# Design review: a minibinder against a Chloroflexota metal-sensitive transcriptional repressor

The starting design was a 91-residue minibinder that laid its first two helices against a mostly helical surface of the target, a metal-sensitive transcriptional repressor from Chloroflexota. All structures and binding effects described here were computed rather than measured, and may be mistaken.

Target sequence: MSTGVRPLAPERRDEVLRRLRRIEGQVRGIQRMVAEGRDCRDIVHQIAAIRQALASANSVVLECYAQHCLNDAENCRAETINELIELFKDAC

Starting binder sequence: SPSPLSEKQKKALKDYAVELLKKVSDHKNAQEFFLEMLRGMQAIYNAKDKKEAEAVIERMTKKEAEIVKDDKELVKAVKEFKEAVLKVVKS

Predicted complex (target, then binder):
Amino acid sequence: MSTGVRPLAPERRDEVLRRLRRIEGQVRGIQRMVAEGRDCRDIVHQIAAIRQALASANSVVLECYAQHCLNDAENCRAETINELIELFKDAC
Amino acid sequence: SPSPLSEKQKKALKDYAVELLKKVSDHKNAQEFFLEMLRGMQAIYNAKDKKEAEAVIERMTKKEAEIVKDDKELVKAVKEFKEAVLKVVKS
């Protein structure tokens, strides 16, 4: 087993997959809106909703990464904290 | 989603959070502090109204101050952060 792999815990994995499946459905909905010639403003609003859903899912993944760092101090150095902060900017 | 906070308010909260996280980054408990901040920000964004968001801010910053209680400058920074983000939420 690779010591460099930081997988999601089972319950977090299931949560992220559930959120991603919802997002997939939203994307398919946008595809239909485009094909049907829906108003561009409606499409922009739906894209904004997807961006928010992705940010929320990303924050769950980031929490898992941060928890791995806390639980395994040997693998969490000062440069890792700076990486977490940069990821926080994109996740929140 | 019926968030009580505008995108502008969310960005301001994030900017304040990043600033504080950088100040704490060299502290022995920086990882625990980071996790508390992340969980707190998630809870603020998911709050049903501004009163709930304010309650989350109060709880989060109390825990943050405790995490860095050995460093008076960081405790002061947490207090300043609390005041700034409460002002943003109330605006």

The interface centered on target Phe88, which was surrounded by Ala17, Val18 and Leu21 from binder helix 1 and Phe34, Met37, Leu38 and Met41 from helix 2. Polar contacts bordered this core. Binder Lys14 hydrogen-bonded to the backbone of target Lys89 and Cys92, while binder Arg39 formed a salt bridge with target Glu63.

Each design was compared with the parent sequence, meaning the best design up to that point, initially the starting one. Mutations always refer to the binder.

## 1. Lys14Ala, Val18Tyr and Leu21Val

Together, Lys14Ala, Val18Tyr and Leu21Val were predicted to impair binding greatly. Alanine could not make the lysine's hydrogen bonds to the target backbone, and the shorter Val21 no longer reached target Phe88. Tyr18 added contact with target Ile85, which apparently did not offset the losses along helix 1.

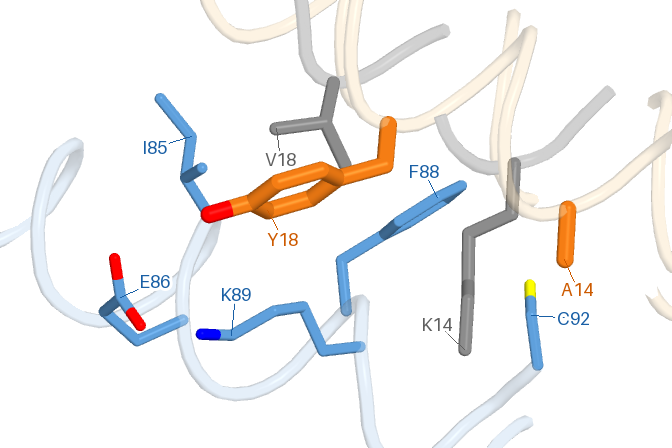
Val18Tyr and Lys14Ala near target Ile85, Phe88, Lys89 and Cys92, with old side chains in gray, new ones in orange and target residues in blue. These views use one predicted model apiece and draw its polar contacts as dashes; the text follows the consensus of the predictions, so the two can differ.

## 2. Met41Val, Gln42Arg and Tyr45Arg

Computed binding went up with Met41Val, Gln42Arg and Tyr45Arg, and this design became the parent sequence. On helix 2, Arg42 kept the glutamine's hydrogen bond to the backbone of target Ser59 and added a salt bridge to Glu63, despite lying near the positive Arg12. Val41 retained target Phe88 and picked up Cys92, which binder position 45 largely released. The new charge pair was a plausible source of the gain, though it was not tested alone.

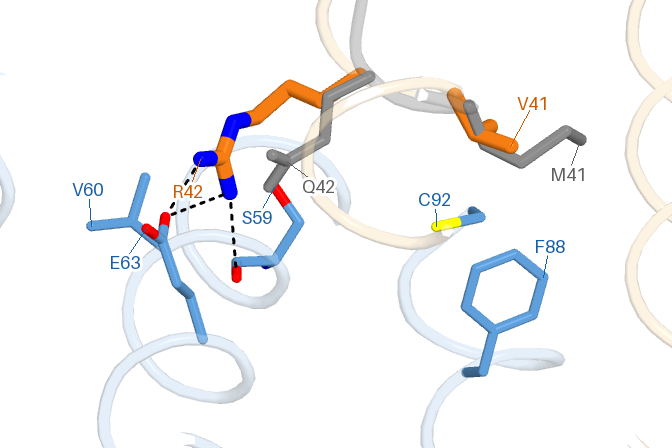
Gln42Arg and Met41Val beside target Ser59, Glu63, Phe88 and Cys92.

## 3. Phe34Leu and Leu38Val

The design carrying Phe34Leu and Leu38Val scored below the parent sequence. The phenylalanine ring had spanned target Leu62, Ala66, Leu84, Ile85 and Phe88, whereas leucine reached only Leu84. Since binder Val38 kept its predecessor's partners, an underfilled hydrophobic pocket at position 34 seemed the likelier cause.

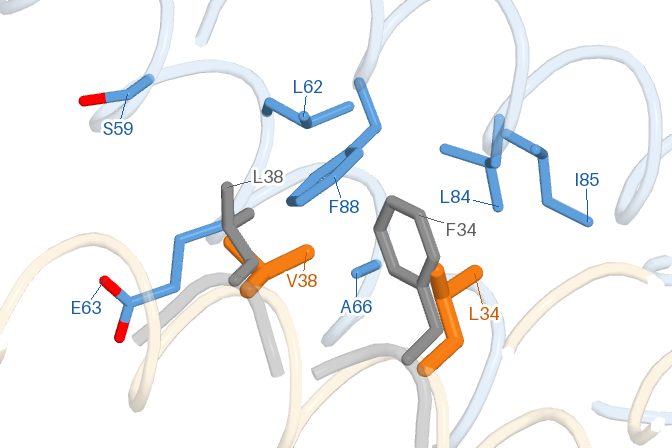
Leu38Val and Phe34Leu among target Leu62, Glu63, Ala66, Leu84, Ile85 and Phe88.

## 4. Leu21Asn and Leu35Thr

Pairing Leu21Asn with Leu35Thr was computed to be strongly unfavorable. Asn21 stayed against target Ile85 but lost Phe88. Leu35 had rested on target Glu63 and Gln67, while threonine only grazed Ala66 and Gln67. Both replacements were more polar and had less reach, so they probably buried less hydrophobic surface.

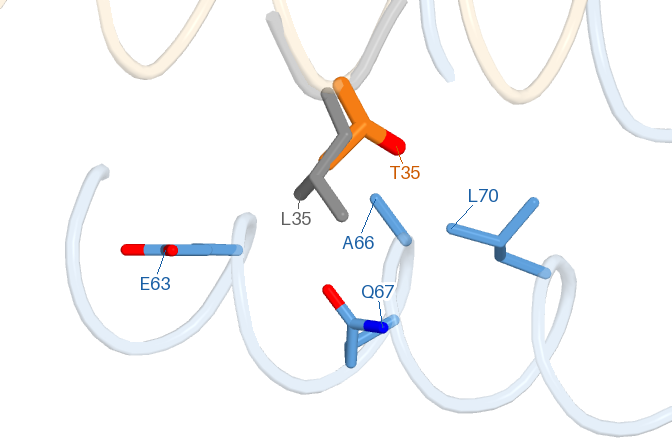
Leu35Thr opposite target Glu63, Ala66, Gln67 and Leu70.

## 5. Lys22Asn and Gln31Leu

Lys22Asn and Gln31Leu were predicted to improve binding, and both were carried forward. Asn22 gave up most of the contact with target Ile85 but removed a positive charge from beside target Lys89. Leu31, early in helix 2, kept target Leu70 and Cys76 and exchanged Ile81 for Cys69. Less repulsion and a better match to this nonpolar patch may both have contributed.

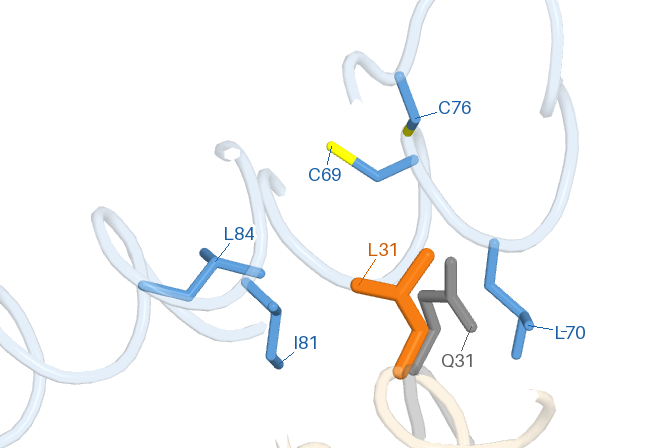
Gln31Leu with target Cys69, Leu70, Cys76 and Ile81.

## 6. Leu21Phe and Leu35Phe

With Leu21Phe and Leu35Phe, computed binding went down. Each ring met the same target residues as the leucine it replaced, but binder Met37 lost target Phe88 and binder Arg39 lost its hydrogen bond to target Gln67. The added bulk may have held neighboring side chains away from the surface.

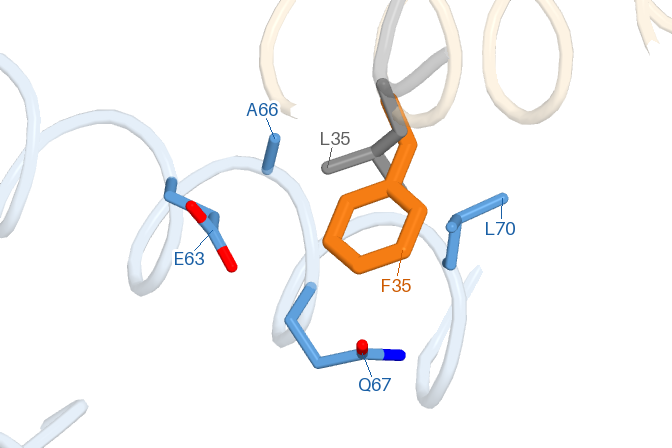
Leu35Phe alongside target Glu63, Ala66, Gln67 and Leu70.

## 7. Lys14Tyr and Leu38Glu

The combination of Lys14Tyr and Leu38Glu was computed to be unfavorable. Tyr14 lay against target Phe88 and Cys92 but lacked the hydrogen bond to the Lys89 backbone. Glu38 gained a hydrogen bond to target Ser59, yet lost Leu62 and brought a negative charge close to Glu63, probably a poor trade at the edge of a hydrophobic core.

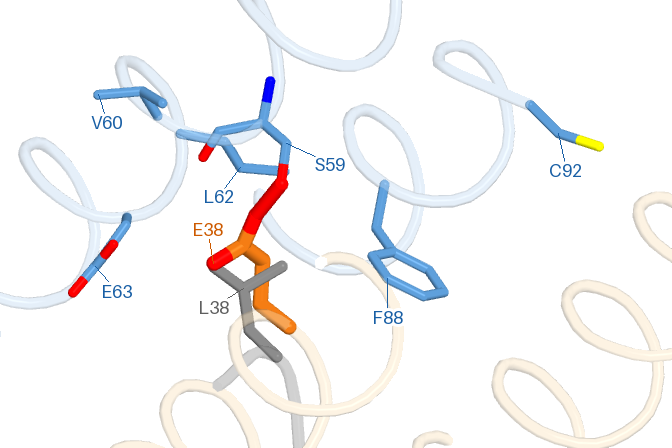
Leu38Glu near target Ser59, Leu62, Glu63 and Phe88.

## 8. Leu31Tyr, Glu32Ala and Leu38Met

Leu31Tyr, Glu32Ala and Leu38Met gave a design that scored below the parent sequence. Tyr31 traded target Cys76 for Ile81 and Leu84, while binder positions 32 and 38 kept their previous contacts. Binder Met37 and Val41 lost target Phe88 and Cys92, respectively, but the contacts offered no clear explanation.

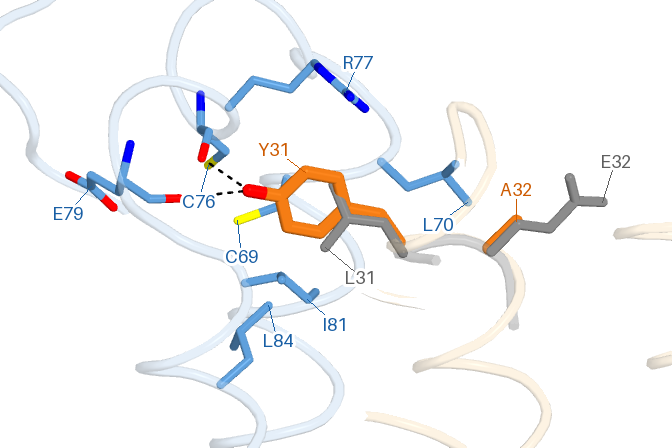
Leu31Tyr and Glu32Ala by target Cys69, Leu70, Cys76, Ile81 and Leu84.

## 9. Leu21Lys, Asn22Trp and Leu38Phe

Computed binding went down sharply on introducing Leu21Lys, Asn22Trp and Leu38Phe. The binder could not be placed reliably on the target, so its new contacts were unknown. Both leucines had flanked target Phe88, and a buried charge or a crowding ring there could have disrupted the core.

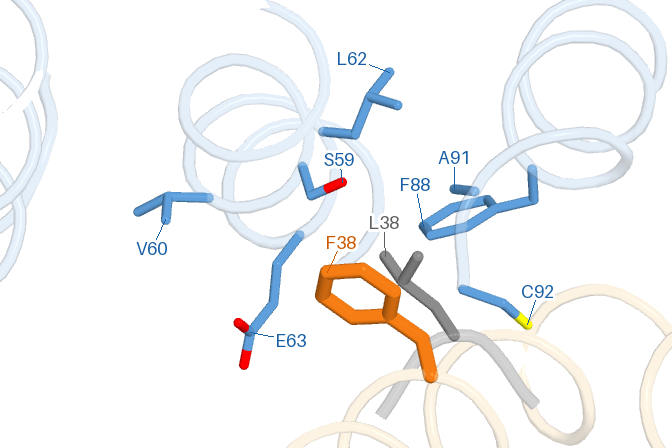
Leu38Phe shown with target Ser59, Leu62, Glu63 and Phe88.

## 10. Lys14Gly and Leu35Met

Lys14Gly with Leu35Met was predicted to impair binding. Gly14 lost the hydrogen bond to the backbone of target Lys89 and the packing against Lys89 and Cys92; glycine also tends to destabilize helices. Met35 kept target Glu63, Ala66 and Gln67 but missed Leu70. Either mutation could have been responsible.

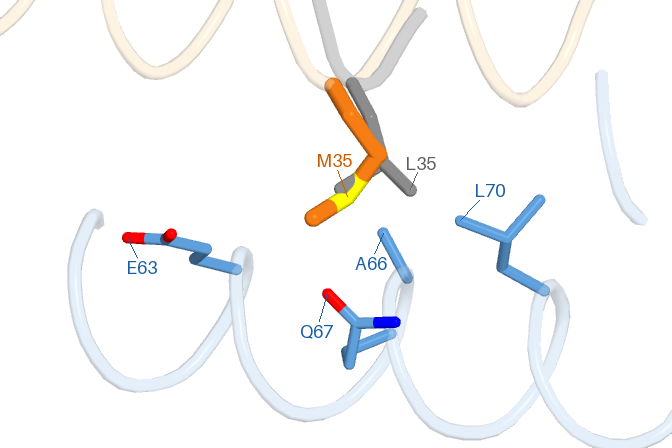
Leu35Met facing target Glu63, Ala66, Gln67 and Leu70.

## 11. Leu21Ala, Phe34Ile and Arg42Gln

This design, with Leu21Ala, Phe34Ile and Arg42Gln, scored far below the parent sequence. Ala21 and Ile34 each retained only target Ile85, withdrawing from Phe88. Gln42 rested on target Ser59 without the arginine's backbone hydrogen bond or its salt bridge to Glu63. The core and its polar border thus appeared to weaken together.

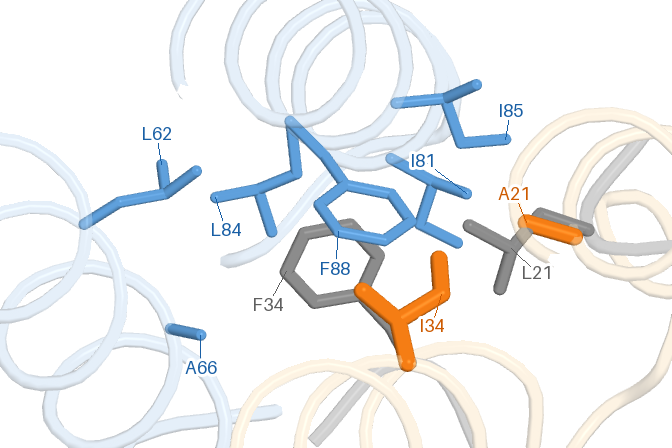
Phe34Ile and Leu21Ala amid target Leu62, Ala66, Ile81, Leu84, Ile85 and Phe88.

## 12. Leu21Ile, Leu31Arg and Phe34Leu

Leu21Ile, Leu31Arg and Phe34Leu were computed to be highly unfavorable as a set. Ile21 preserved the leucine's partners, but Arg31 replaced nonpolar packing with a hydrogen bond to the backbone of target Cys76. Leu34 lost target Leu62, Ala66 and Ile85, again suggesting that leucine was too small for this pocket.

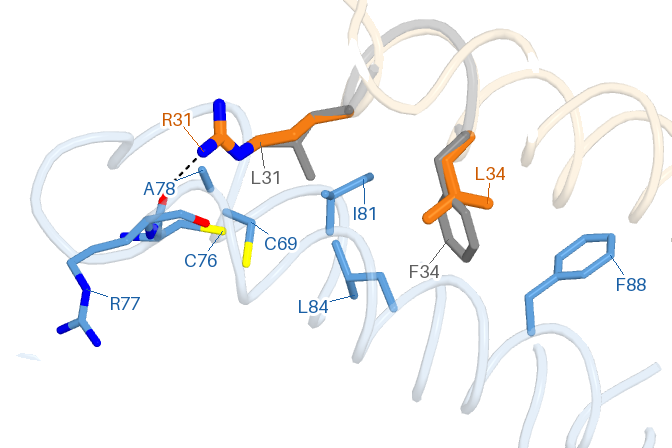
Leu31Arg and Phe34Leu near target Cys69, Cys76, Ile81, Leu84 and Phe88.

## 13. Glu7Gln and Leu35Met

After Glu7Gln and Leu35Met, computed binding went down. Binder position 7 only brushed target Gln52 with either side chain, and Met35 once more lost target Leu70. The repeat hinted that branched leucine fitted this site better, although methionine was never tried alone.

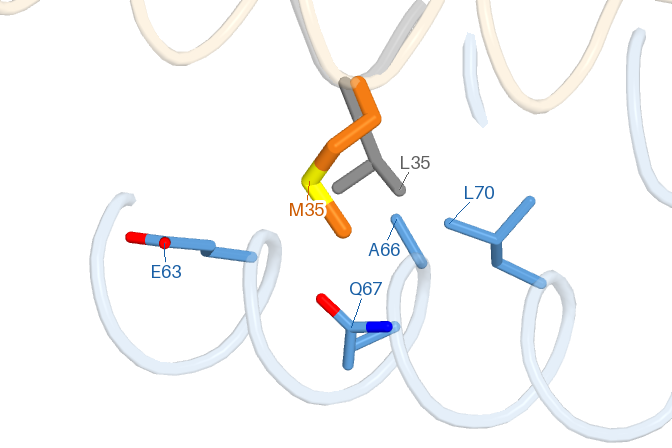
Leu35Met next to target Glu63, Ala66, Gln67 and Leu70.

## 14. Lys10Leu, Leu13Ile and Val24Ala

The design with Lys10Leu, Leu13Ile and Val24Ala scored above the parent sequence and replaced it. Leu10 settled against target Gln52, where lysine had made no lasting contact, and binder Glu7 gained a salt bridge to target Arg51. Positions 13 and 24 had no consistent target partner before or after. Helix 1 may have seated better, but no single mutation could be credited.

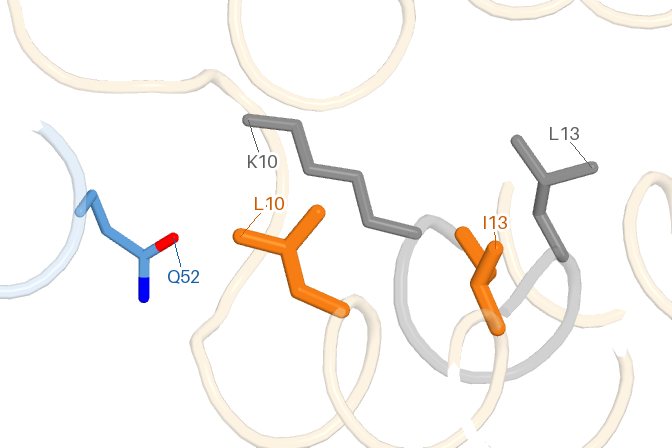
Lys10Leu and Leu13Ile with target Gln52.

## 15. Asn22Ile, Phe34Tyr and Arg39His

Asn22Ile, Phe34Tyr and Arg39His were predicted to impair binding severely. Ile22 made fuller contact with target Ile85, and Tyr34 kept the ring's partners while hydrogen-bonding to the backbone of target Leu84. His39 hydrogen-bonded to target Glu63 but lost the salt bridge and the bond to Gln67. Those losses, or the cost of burying a hydroxyl, may have outweighed the added contacts.

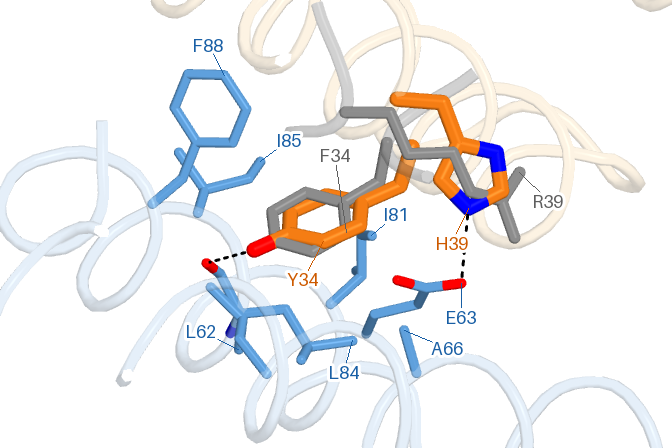
Phe34Tyr and Arg39His beside target Leu62, Glu63, Leu84 and Phe88.

## 16. Glu7Lys, Lys14Glu and Arg39Phe

Combining Glu7Lys, Lys14Glu and Arg39Phe sent computed binding steeply down. Lys7 lost the salt bridge to target Arg51, and Glu14 could not donate hydrogen bonds to the target backbone at Lys89 and Cys92. Phe39 still touched target Glu63 but could not pair with its charge. Losing polar anchors on both helices probably explained the size of the drop.

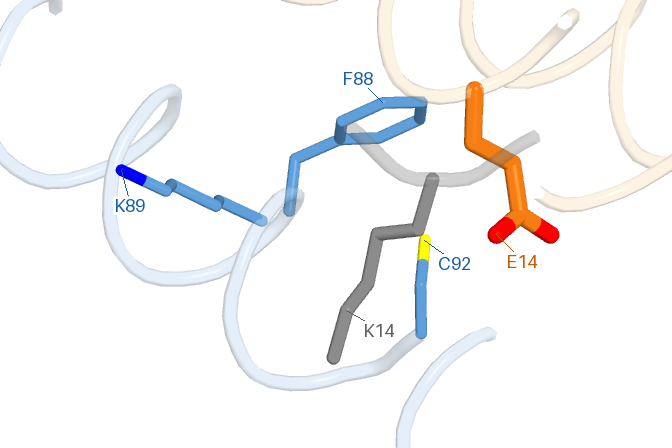
Lys14Glu opposite target Phe88, Lys89 and Cys92.

## 17. Leu21Arg and Arg42Tyr

Leu21Arg plus Arg42Tyr was computed to be very unfavorable. No dependable bound arrangement emerged, leaving only the earlier contacts as a guide. Arginine would have put a charge against target Ile85 and Phe88, and tyrosine could not have maintained the salt bridge to target Glu63.

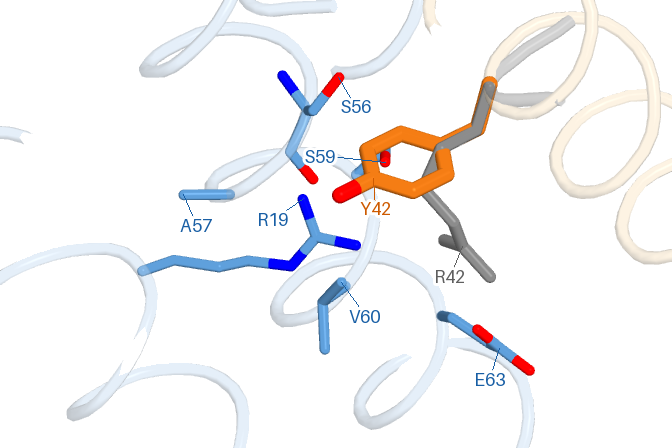
Arg42Tyr, overlaid on the pose of the parent sequence, near target Arg19, Ser59, Val60 and Glu63.

## 18. Leu10His, Ala17Arg and Leu31Ile

With Leu10His, Ala17Arg and Leu31Ile, the design scored below the parent sequence. His10 let go of target Gln52, binder Glu7 lost its salt bridge, and Arg17 placed a charged side chain against target Phe88. Ile31 broadened its contacts to target Ala66, Cys76 and Ile81, so the penalty may have come from helix 1.

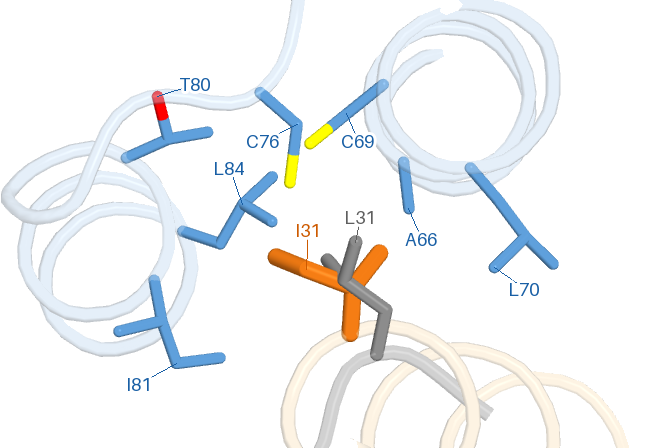
Leu31Ile among target Ala66, Cys69, Leu70, Cys76 and Ile81.

## The resulting binder and what the predictions favored

Design 14 was the best overall and scored far above the start. It carried Met41Val, Gln42Arg and Tyr45Arg from design 2, Lys22Asn and Gln31Leu from design 5, and its own Lys10Leu, Leu13Ile and Val24Ala.

Final binder sequence: SPSPLSEKQLKAIKDYAVELLNKASDHKNALEFFLEMLRGVRAIRNAKDKKEAEAVIERMTKKEAEIVKDDKELVKAVKEFKEAVLKVVKS

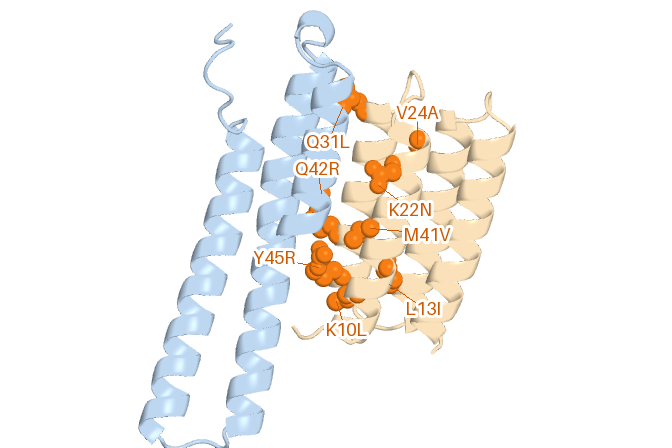
The whole final complex, with the target in pale blue, the binder in pale orange and side chains that differ from the start as orange spheres.

Its interface was predicted with confidence and included hydrogen bonds from binder Arg45 and Asn46 to target Gln52 and Ser56, respectively. Because mutations always came in groups, preferences at individual positions remained inferences.

The predictions favored a closely fitted hydrophobic core around target Phe88, Ile85 and Leu62, carried by binder Phe34, Leu21 and Leu38. Leucines at binder positions 31 and 35 extended it along the target's Glu63 to Leu70 stretch, and another at position 10 covered target Gln52. At the border, the favored binder residues were Lys14 for the target's C-terminal backbone, Arg39 and Arg42 for target Glu63, Glu7 for target Arg51, and neutral Asn22 in place of a lysine near target Lys89.

Designs fared worse when they shrank Phe34 or Leu21, replaced interface leucines with aromatic rings, put a charge at binder positions 17, 21, 31 or 38, or gave up Lys14 or Arg39. The predictions favored matching size in the core and complementary charge around it over simply adding contacts.